Substitutions in a minibinder against DNA damage-inducible protein I

The target is DNA damage-inducible protein I from Morganellaceae.

Target sequence: MLRIEILFDKNALQKPTDVMLHALEAEIQRKLSPQYPDMVTRVAFSSSQRINISGTKLTQDKARIEEILEEIWQDDGWLPEQNLED

Starting binder sequence: SEQIESDYRHDIAQLIILYKYDKRGLTRKAERAREAGDEERYRRNVRALAELKRQYLRDRREIYERYLRKMREAAAQ

The two are predicted to dock like this:
């Protein structure tokens, strides 16, 4: 069972919003759940930061998953709506 | 080590996500200003985009240099 955990430091001066964390989790599920339908994700604030990918049996699967995460970071299409008032 | 690599990947991911969000916002503000014929607001947002990109590149370099330093320190042990 694939597990992806991405934790952001809740005490950091610059950090994503809650809405951004939920949008990130949704995009990870959208990209990976077709191949890993029973995967579990956790994208949340915590006292520390980490990215953990576990529950894969093959080393090449982990590398492929890391490539997909990189695609997600580089894309702005999943980011939430913004207030454009100046 | 694996921890140093993981910390680097996390720092870069966070930087990219925050940058992309701010960039998209400023780009859309500039587009709205141009459509409204508001040249002063347009130029202000374009200058902000240039400044945002310069800060992003500085922050990215700092994260990478910190990563390289930690890797060299780990190899010396």
């Amino acid at each position: 069972m694939l597990r992806i955990e991405i934790l952001f430091d809740k005490n950091a001066l610059q950090k994503p919003t809650d809405v951004m964390l939920h949008a990130l989790e949704a995009e990870i599920q959208r990209k990976l759940s077709p191949q890993y339908p029973d995967m579990v994700t956790r994208v949340a604030f915590s006292s520390s930061q980490r990215i953990n990918i576990s529950g894969t049996k093959l080393t090449q699967d982990k590398a492929r998953i890391e490539e997909i995460l990189e695609e997600i970071w580089q894309d702005d299409g999943w980011l939430p709506e913004q207030n454009l008032e100046d | 080590s694996e921890q140093i690599e993981s910390d680097y990947r996390h720092d870069i991911a966070q930087l990219i996500i925050l940058y992309k969000y701010d960039k998209r916002g400023l780009t859309r503000k500039a587009e709205r200003a141009r459509e409204a014929g508001d040249e002063e607001r347009y130029r202000r947002n374009v200058r902000a985009l240039a400044e945002l990109k310069r800060q992003y590149l500085r922050d990215r370099r700092e994260i990478y240099e910190r990563y390289l330093r930690k890797m060299r320190e780990a190899a010396a042990q």

All structures and effects described here are computed predictions, plausible but unverified by measurement.

Round 1. The variant assessed changes binder aspartate 11 to leucine, and its predicted binding is weaker than that of the starting design, which remains the parent sequence. Asp11, on the first helix, hydrogen-bonds to target Gln49, whereas leucine can only rest against it. Binder Gln14 gains a bond to Gln49 but gives up target Pro16 and the backbone of target Gln14. Position 11 appears to suit a polar group.

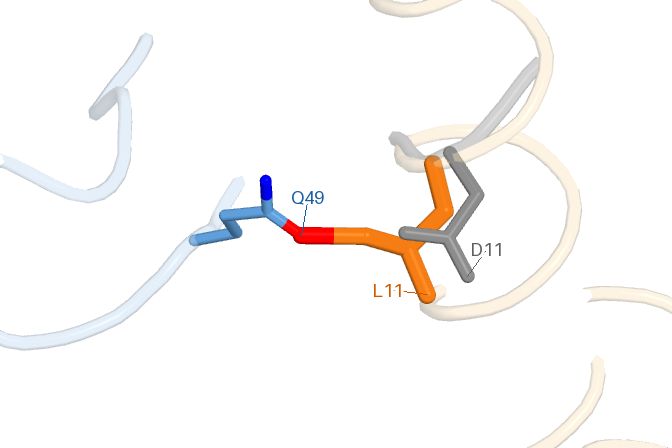
Aspartate 11 to leucine beside target Gln49, with the old side chain in gray, the new one in orange and target residues in blue. Throughout, dashed lines are the polar contacts of just the one model drawn; the description keeps to bonds found in a majority of the models.

Round 2. What glutamine 14 to histidine and lysine 20 to arginine together do to modelled binding is reduce it. Binder His14 keeps the contacts with target Phe8 and the target Gln14 backbone and bonds to Gln49, but loses Pro16. Binder Arg20 adds a hydrogen bond to the backbone of target Gln74. The lost packing may outweigh the new bonds, although this round cannot separate the substitutions.

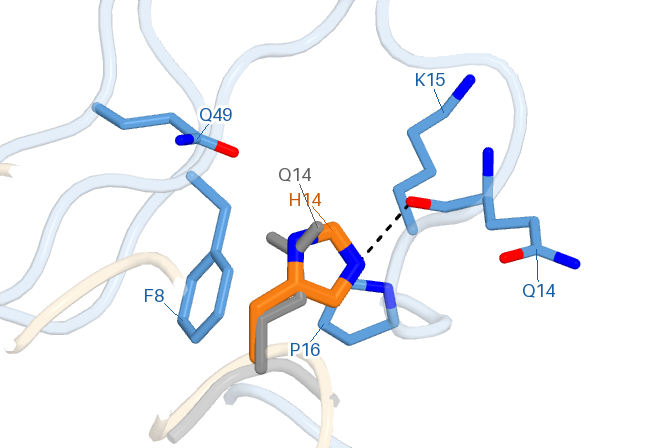
Glutamine 14 to histidine, with target Phe8, Gln14, Lys15, Pro16 and Gln49.

Round 3. Where tyrosine 21 to tryptophan and arginine 41 to lysine are introduced, predicted affinity falls sharply. In the parent sequence, Tyr21 lies among target Met20, Leu79, Pro80 and Gln82, while Arg41, on the second helix, meets target Asp86. The variant cannot be placed reliably on the target. Tryptophan may be too bulky for the site, but either substitution could be responsible.

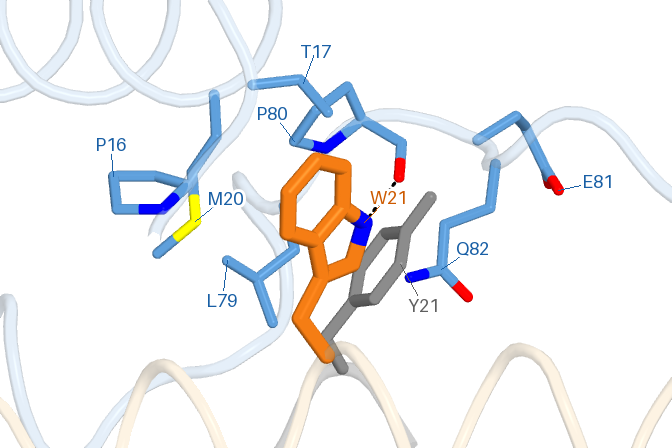
Tyrosine 21 to tryptophan, with target residues including Met20, Leu79, Pro80 and Gln82.

Round 4. The expectation is that histidine 10 to phenylalanine, with arginine 24 to glutamate, greatly weakens binding. Binder His10 bonds to the backbone of target Leu7 and contacts Phe8, Gln49, Arg50 and Ile51. Binder Arg24 bonds to target Gln82 and the backbone of Asp76, Leu79 and Pro80. No dependable complex emerges, plausibly because neither new side chain can donate a hydrogen bond, though their separate effects are unknown.

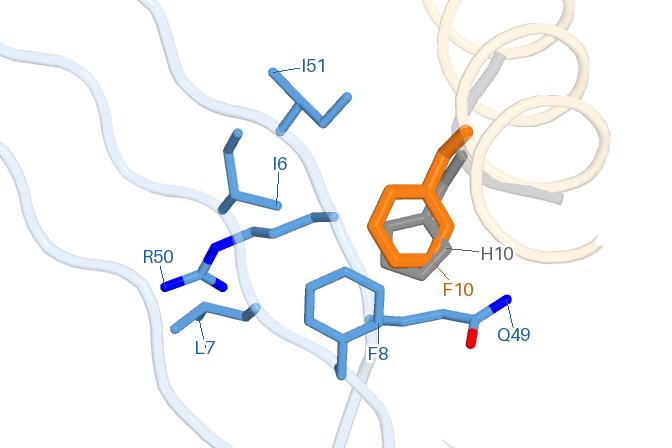
Histidine 10 to phenylalanine, with target Ile6 to Phe8 and Gln49 to Ile51.

Round 5. The affinity of the arginine 24 to glutamine variant is estimated to be far lower than that of the parent sequence. Its bound arrangement is uncertain. Glutamine can donate hydrogen bonds, but it is shorter and uncharged, and probably cannot span the backbone carbonyls of the target loop as arginine's guanidinium group does.

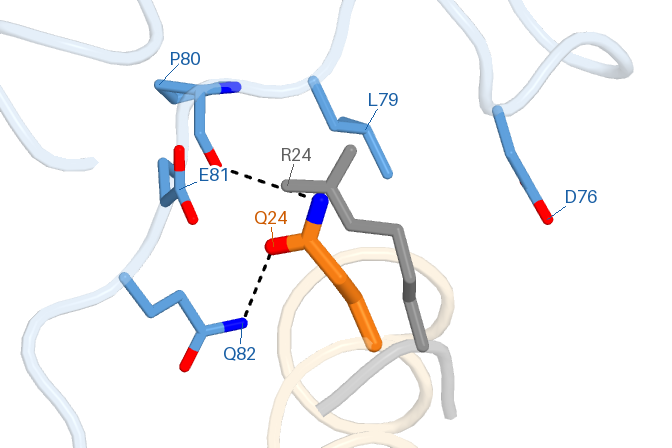
Arginine 24 to glutamine, with target Asp76 and Leu79 to Gln82.

Round 6. The variant assessed here carries arginine 9 to glutamate, and its computed binding is much weaker than that of the parent sequence. Binder Arg9 only grazes target Ile51 and Glu66, and Glu9 has no lasting contact. Neighbouring His10 loses its contacts with target Leu7, Phe8 and Gln49. Repulsion between Glu9 and target Glu66 could explain so large an effect from a peripheral residue.

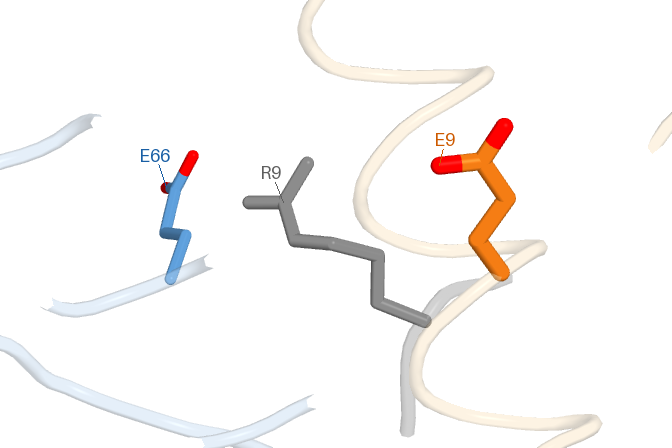
Arginine 9 to glutamate, with target Glu66.

Round 7. Where alanine 13 to leucine and tyrosine 21 to histidine are combined, modelled affinity drops steeply. The small binder Ala13 sits against target Trp73, where leucine may not fit, and histidine offers less hydrophobic surface than tyrosine to target Met20, Leu79 and Pro80. With no trustworthy structure for this double variant, either explanation remains possible.

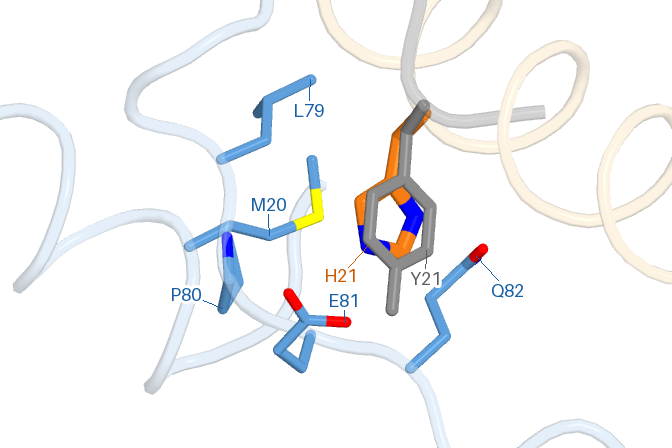
Tyrosine 21 to histidine, with target Met20 and Leu79 to Gln82.

Round 8. Arginine 28 to methionine, with arginine 32 to lysine, is expected to weaken binding. Both binder arginines lie against target Leu84, and Arg32 also bonds to its backbone. Met28 retains the packing, but Lys32 has no stable partner, perhaps because it is shorter. Elsewhere, binder Lys20 gains a bond to the target Gln74 backbone, while binder Gln14 and Ile16 lose contacts, so the cost may be spread along the helix.

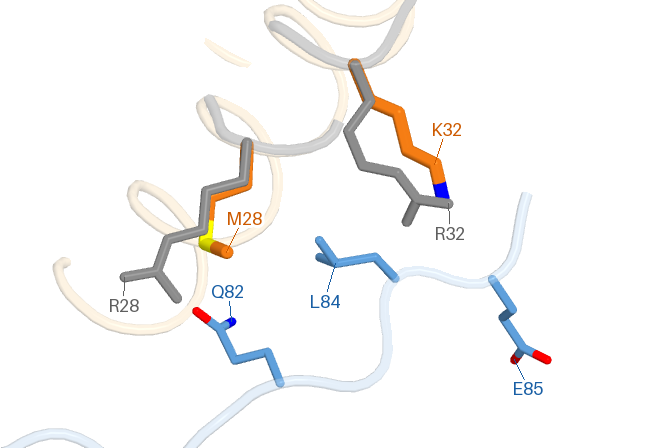
Arginine 28 to methionine and arginine 32 to lysine, with target Gln82, Leu84 and Glu85.

Round 9. The affinity of the tyrosine 21 to serine variant is estimated to be far below that of the parent sequence. No well-defined binding mode is found. Serine keeps a hydroxyl but lacks the ring that lies against target Met20, Leu79 and Pro80. Because this substitution is made alone, it suggests that the ring is a major anchor.

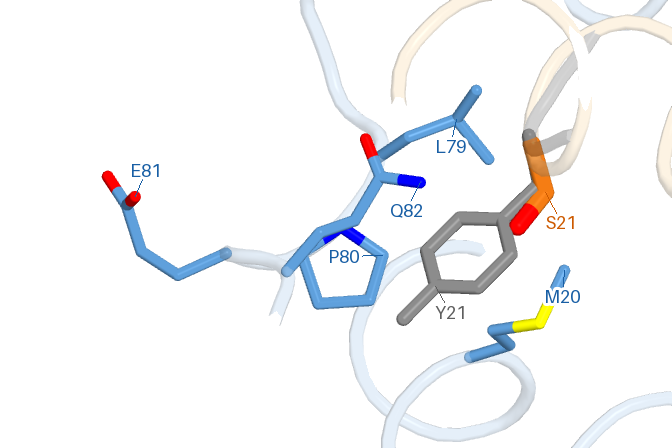
Tyrosine 21 to serine, superimposed on the earlier design's pose, with target Met20 and Leu79 to Gln82.

Round 10. Glutamine 14 to aspartate gives a variant whose predicted binding is much weaker than that of the parent sequence. Binder Gln14 touches target Phe8 and Pro16 and bonds to the backbone of target Gln14. The variant's contacts cannot be established, but aspartate probably falls short of that backbone and puts a charge beside nonpolar rings.

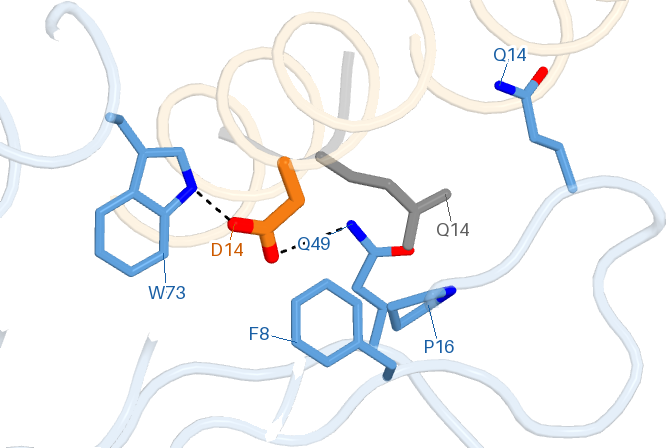
Glutamine 14 to aspartate, with target Phe8, Gln14, Pro16, Gln49 and Trp73.

Round 11. What arginine 24 to alanine does to computed binding is reduce it severely. The binder again has no reliable placement. A methyl group can make none of arginine's hydrogen bonds to the target loop, which supports the inference from round 5 that reach and donor groups matter here.

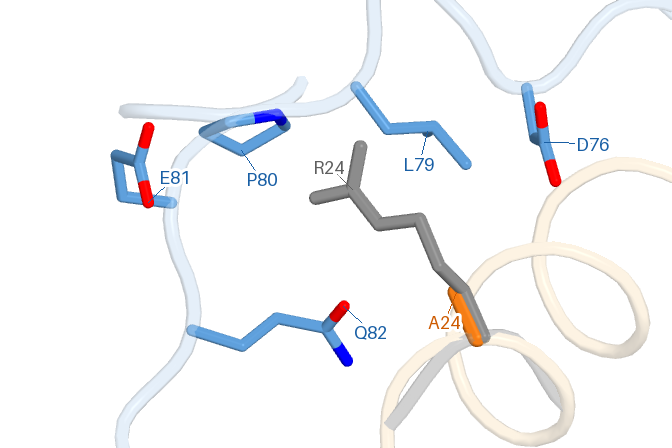
Arginine 24 to alanine, superimposed on the earlier design's pose, with target Asp76 and Leu79 to Gln82.

Round 12. Where glutamine 14 to histidine is made alone, predicted affinity declines. Binder His14 leaves target Gln14 and Pro16 for the site formerly held by binder His10, bonding to the target Leu7 backbone and contacting Phe8, Gln49, Arg50 and Ile51. His10 loses contacts there, and binder Ile17 and Leu18 now reach target Phe8, suggesting that the helix slides by about a turn. Round 2 shows no such shift, but in both rounds histidine fails to keep the Pro16 contact.

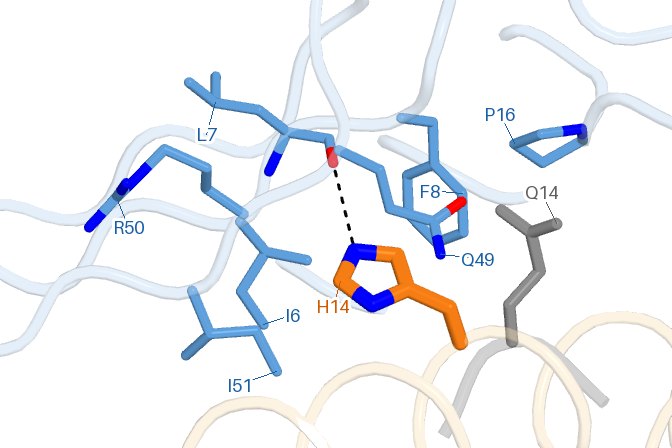
Glutamine 14 to histidine, with target Ile6 to Phe8, Pro16 and Gln49 to Ile51.

Round 13. The expectation is that aspartate 7 to asparagine weakens binding. Either binder residue only brushes target Gln49, yet binder Gln14 loses its hold on target Pro16 and the target Gln14 backbone. The substitution removes a negative charge, but the local contacts do not explain the result.

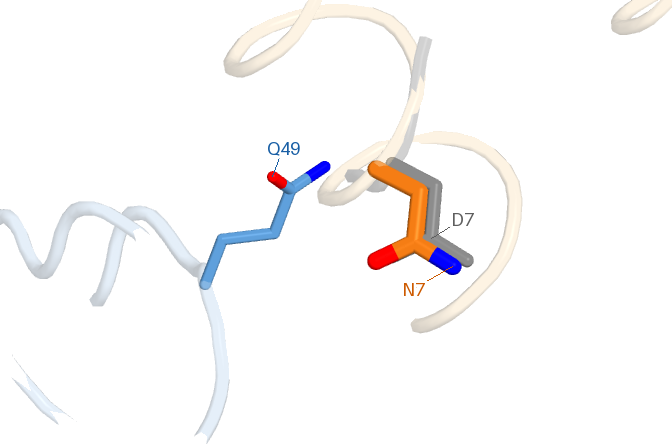
Aspartate 7 to asparagine, with target Gln49.

Round 14. With arginine 24 to tyrosine and arginine 28 to isoleucine, affinity is estimated to be far lower than that of the parent sequence. The complex is too uncertain to assign contacts. Isoleucine might still pack against target Leu84, but tyrosine is unlikely to reproduce the hydrogen bonds of binder Arg24. Rounds 5 and 11 suggest that losing Arg24 would suffice, leaving the effect of Ile28 unknown.

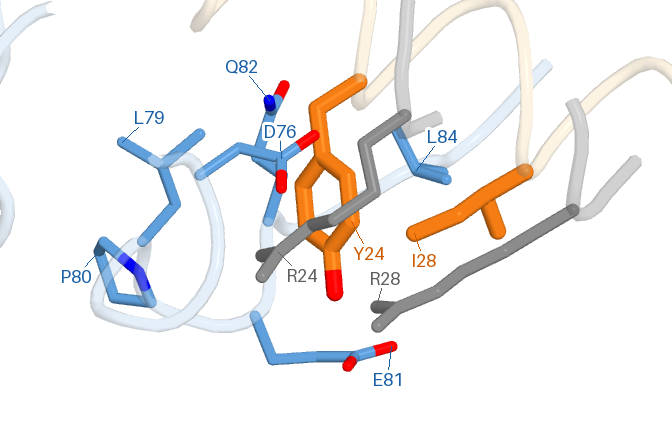
Arginine 24 to tyrosine and arginine 28 to isoleucine, with target Asp76, Leu79 to Gln82 and Leu84.

Round 15. The variant assessed carries lysine 20 to arginine alone, and its predicted binding is stronger than that of the parent sequence. Binder Lys20 simply rests against target Gln74. Arg20 keeps that contact and hydrogen-bonds to both the backbone and the side chain, probably through its longer reach and extra donor groups. This points to histidine as the liability in round 2. Arg20 is carried forward into the parent sequence.

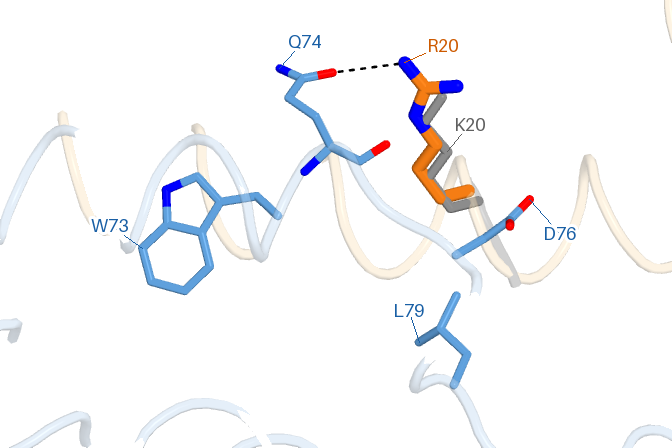
Lysine 20 to arginine, with target Trp73, Gln74, Asp76 and Leu79.

Round 16. What asparagine 45 to histidine does to modelled binding is essentially nothing. Asn45, on the binder's second helix, has no persistent target contact, while His45 hydrogen-bonds to target Asp86. A bond to this terminal, presumably mobile residue may offer little over bonds to water. The substitution is not retained.

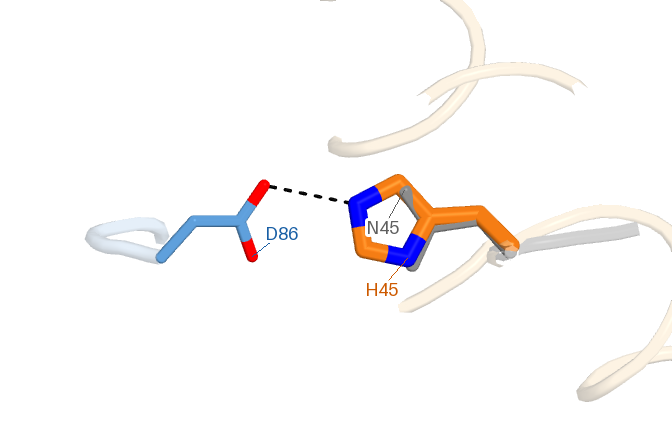
Asparagine 45 to histidine, with target Asp86.

Round 17. Where histidine 10 to valine and isoleucine 16 to threonine are introduced, predicted affinity climbs sharply. Binder Val10 gives up the bond to the target Leu7 backbone but still contacts Phe8, Gln49, Arg50 and Ile51. Binder Thr16, like isoleucine, lies against target Trp73 and Gln74. The backbone of binder Asp7 now bonds to target Gln49 and binder Arg9 settles against target Ile51 and Glu66, although binder Leu18 loses target Pro16. Smaller side chains may let the helix seat more closely, but neither substitution can be credited alone. Both enter the parent sequence.

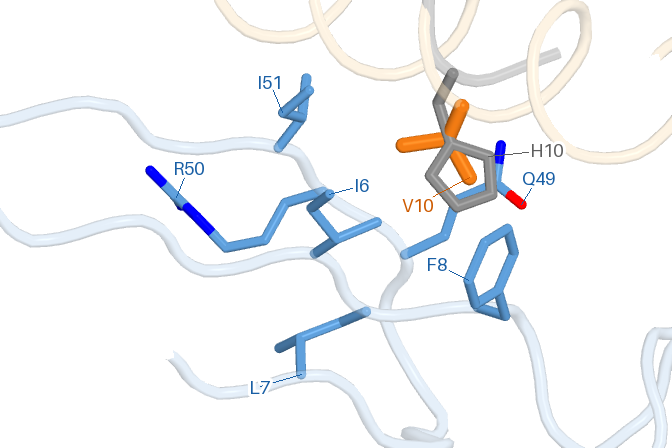
Histidine 10 to valine, with target Ile6 to Phe8 and Gln49 to Ile51.

Round 18. Serine 6 to alanine, with aspartate 11 to serine, is expected to weaken binding. In the parent sequence, Ser6 hydrogen-bonds to the backbone of target Ile51, which Ala6 only skims. Binder Ser11 preserves the bond to target Gln49, and binder Asp7 adds another. The missing hydroxyl at position 6 is a plausible cause, though the lost charge at position 11 may contribute. Neither substitution is kept.

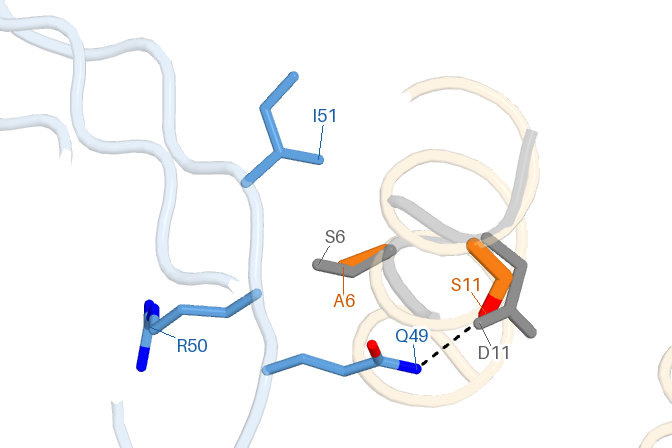
Serine 6 to alanine and aspartate 11 to serine, with target Gln49, Arg50 and Ile51.

The best design overall is that of round 17, which combines histidine 10 to valine, isoleucine 16 to threonine and lysine 20 to arginine. It is predicted to bind far more strongly than the starting design, and its interface is modelled with confidence.

Final binder sequence: SEQIESDYRVDIAQLTILYRYDKRGLTRKAERAREAGDEERYRRNVRALAELKRQYLRDRREIYERYLRKMREAAAQ

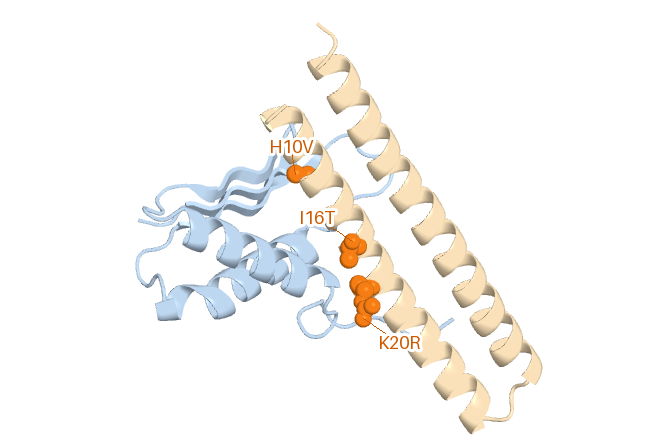
The whole final complex, with the target in pale blue, the binder in pale orange and the side chains that differ from the start as orange spheres.

The predictions favor a binder whose first helix carries the interface. At one end, they favor a hydroxyl at position 6 for the target Ile51 backbone, aspartates at 7 and 11 near target Gln49, and arginine at 9, which forms a salt bridge with target Glu66 in the final model. In the middle, they favor compact side chains: valine at 10 against target Phe8 and Ile51, tested together with threonine at 16, and alanine at 13 against target Trp73. Position 14 is better served by glutamine than by histidine or aspartate.

Along the target's C-terminal stretch, the predictions favor arginine at binder position 20, which in the final model bonds to the target Gln74 backbone and pairs with Asp76. They also favor tyrosine at 21 for the nonpolar patch of target Met20, Leu79 and Pro80, and arginine at 24 for the loop backbone. Binder Arg28, Lys29 and Arg32 cover target Leu84, with Lys29 also pairing with target Asp86. The changes to avoid most are replacing binder Tyr21 or Arg24 and placing an acidic residue at position 9 or 14, since every such variant tested shows a large loss of predicted binding.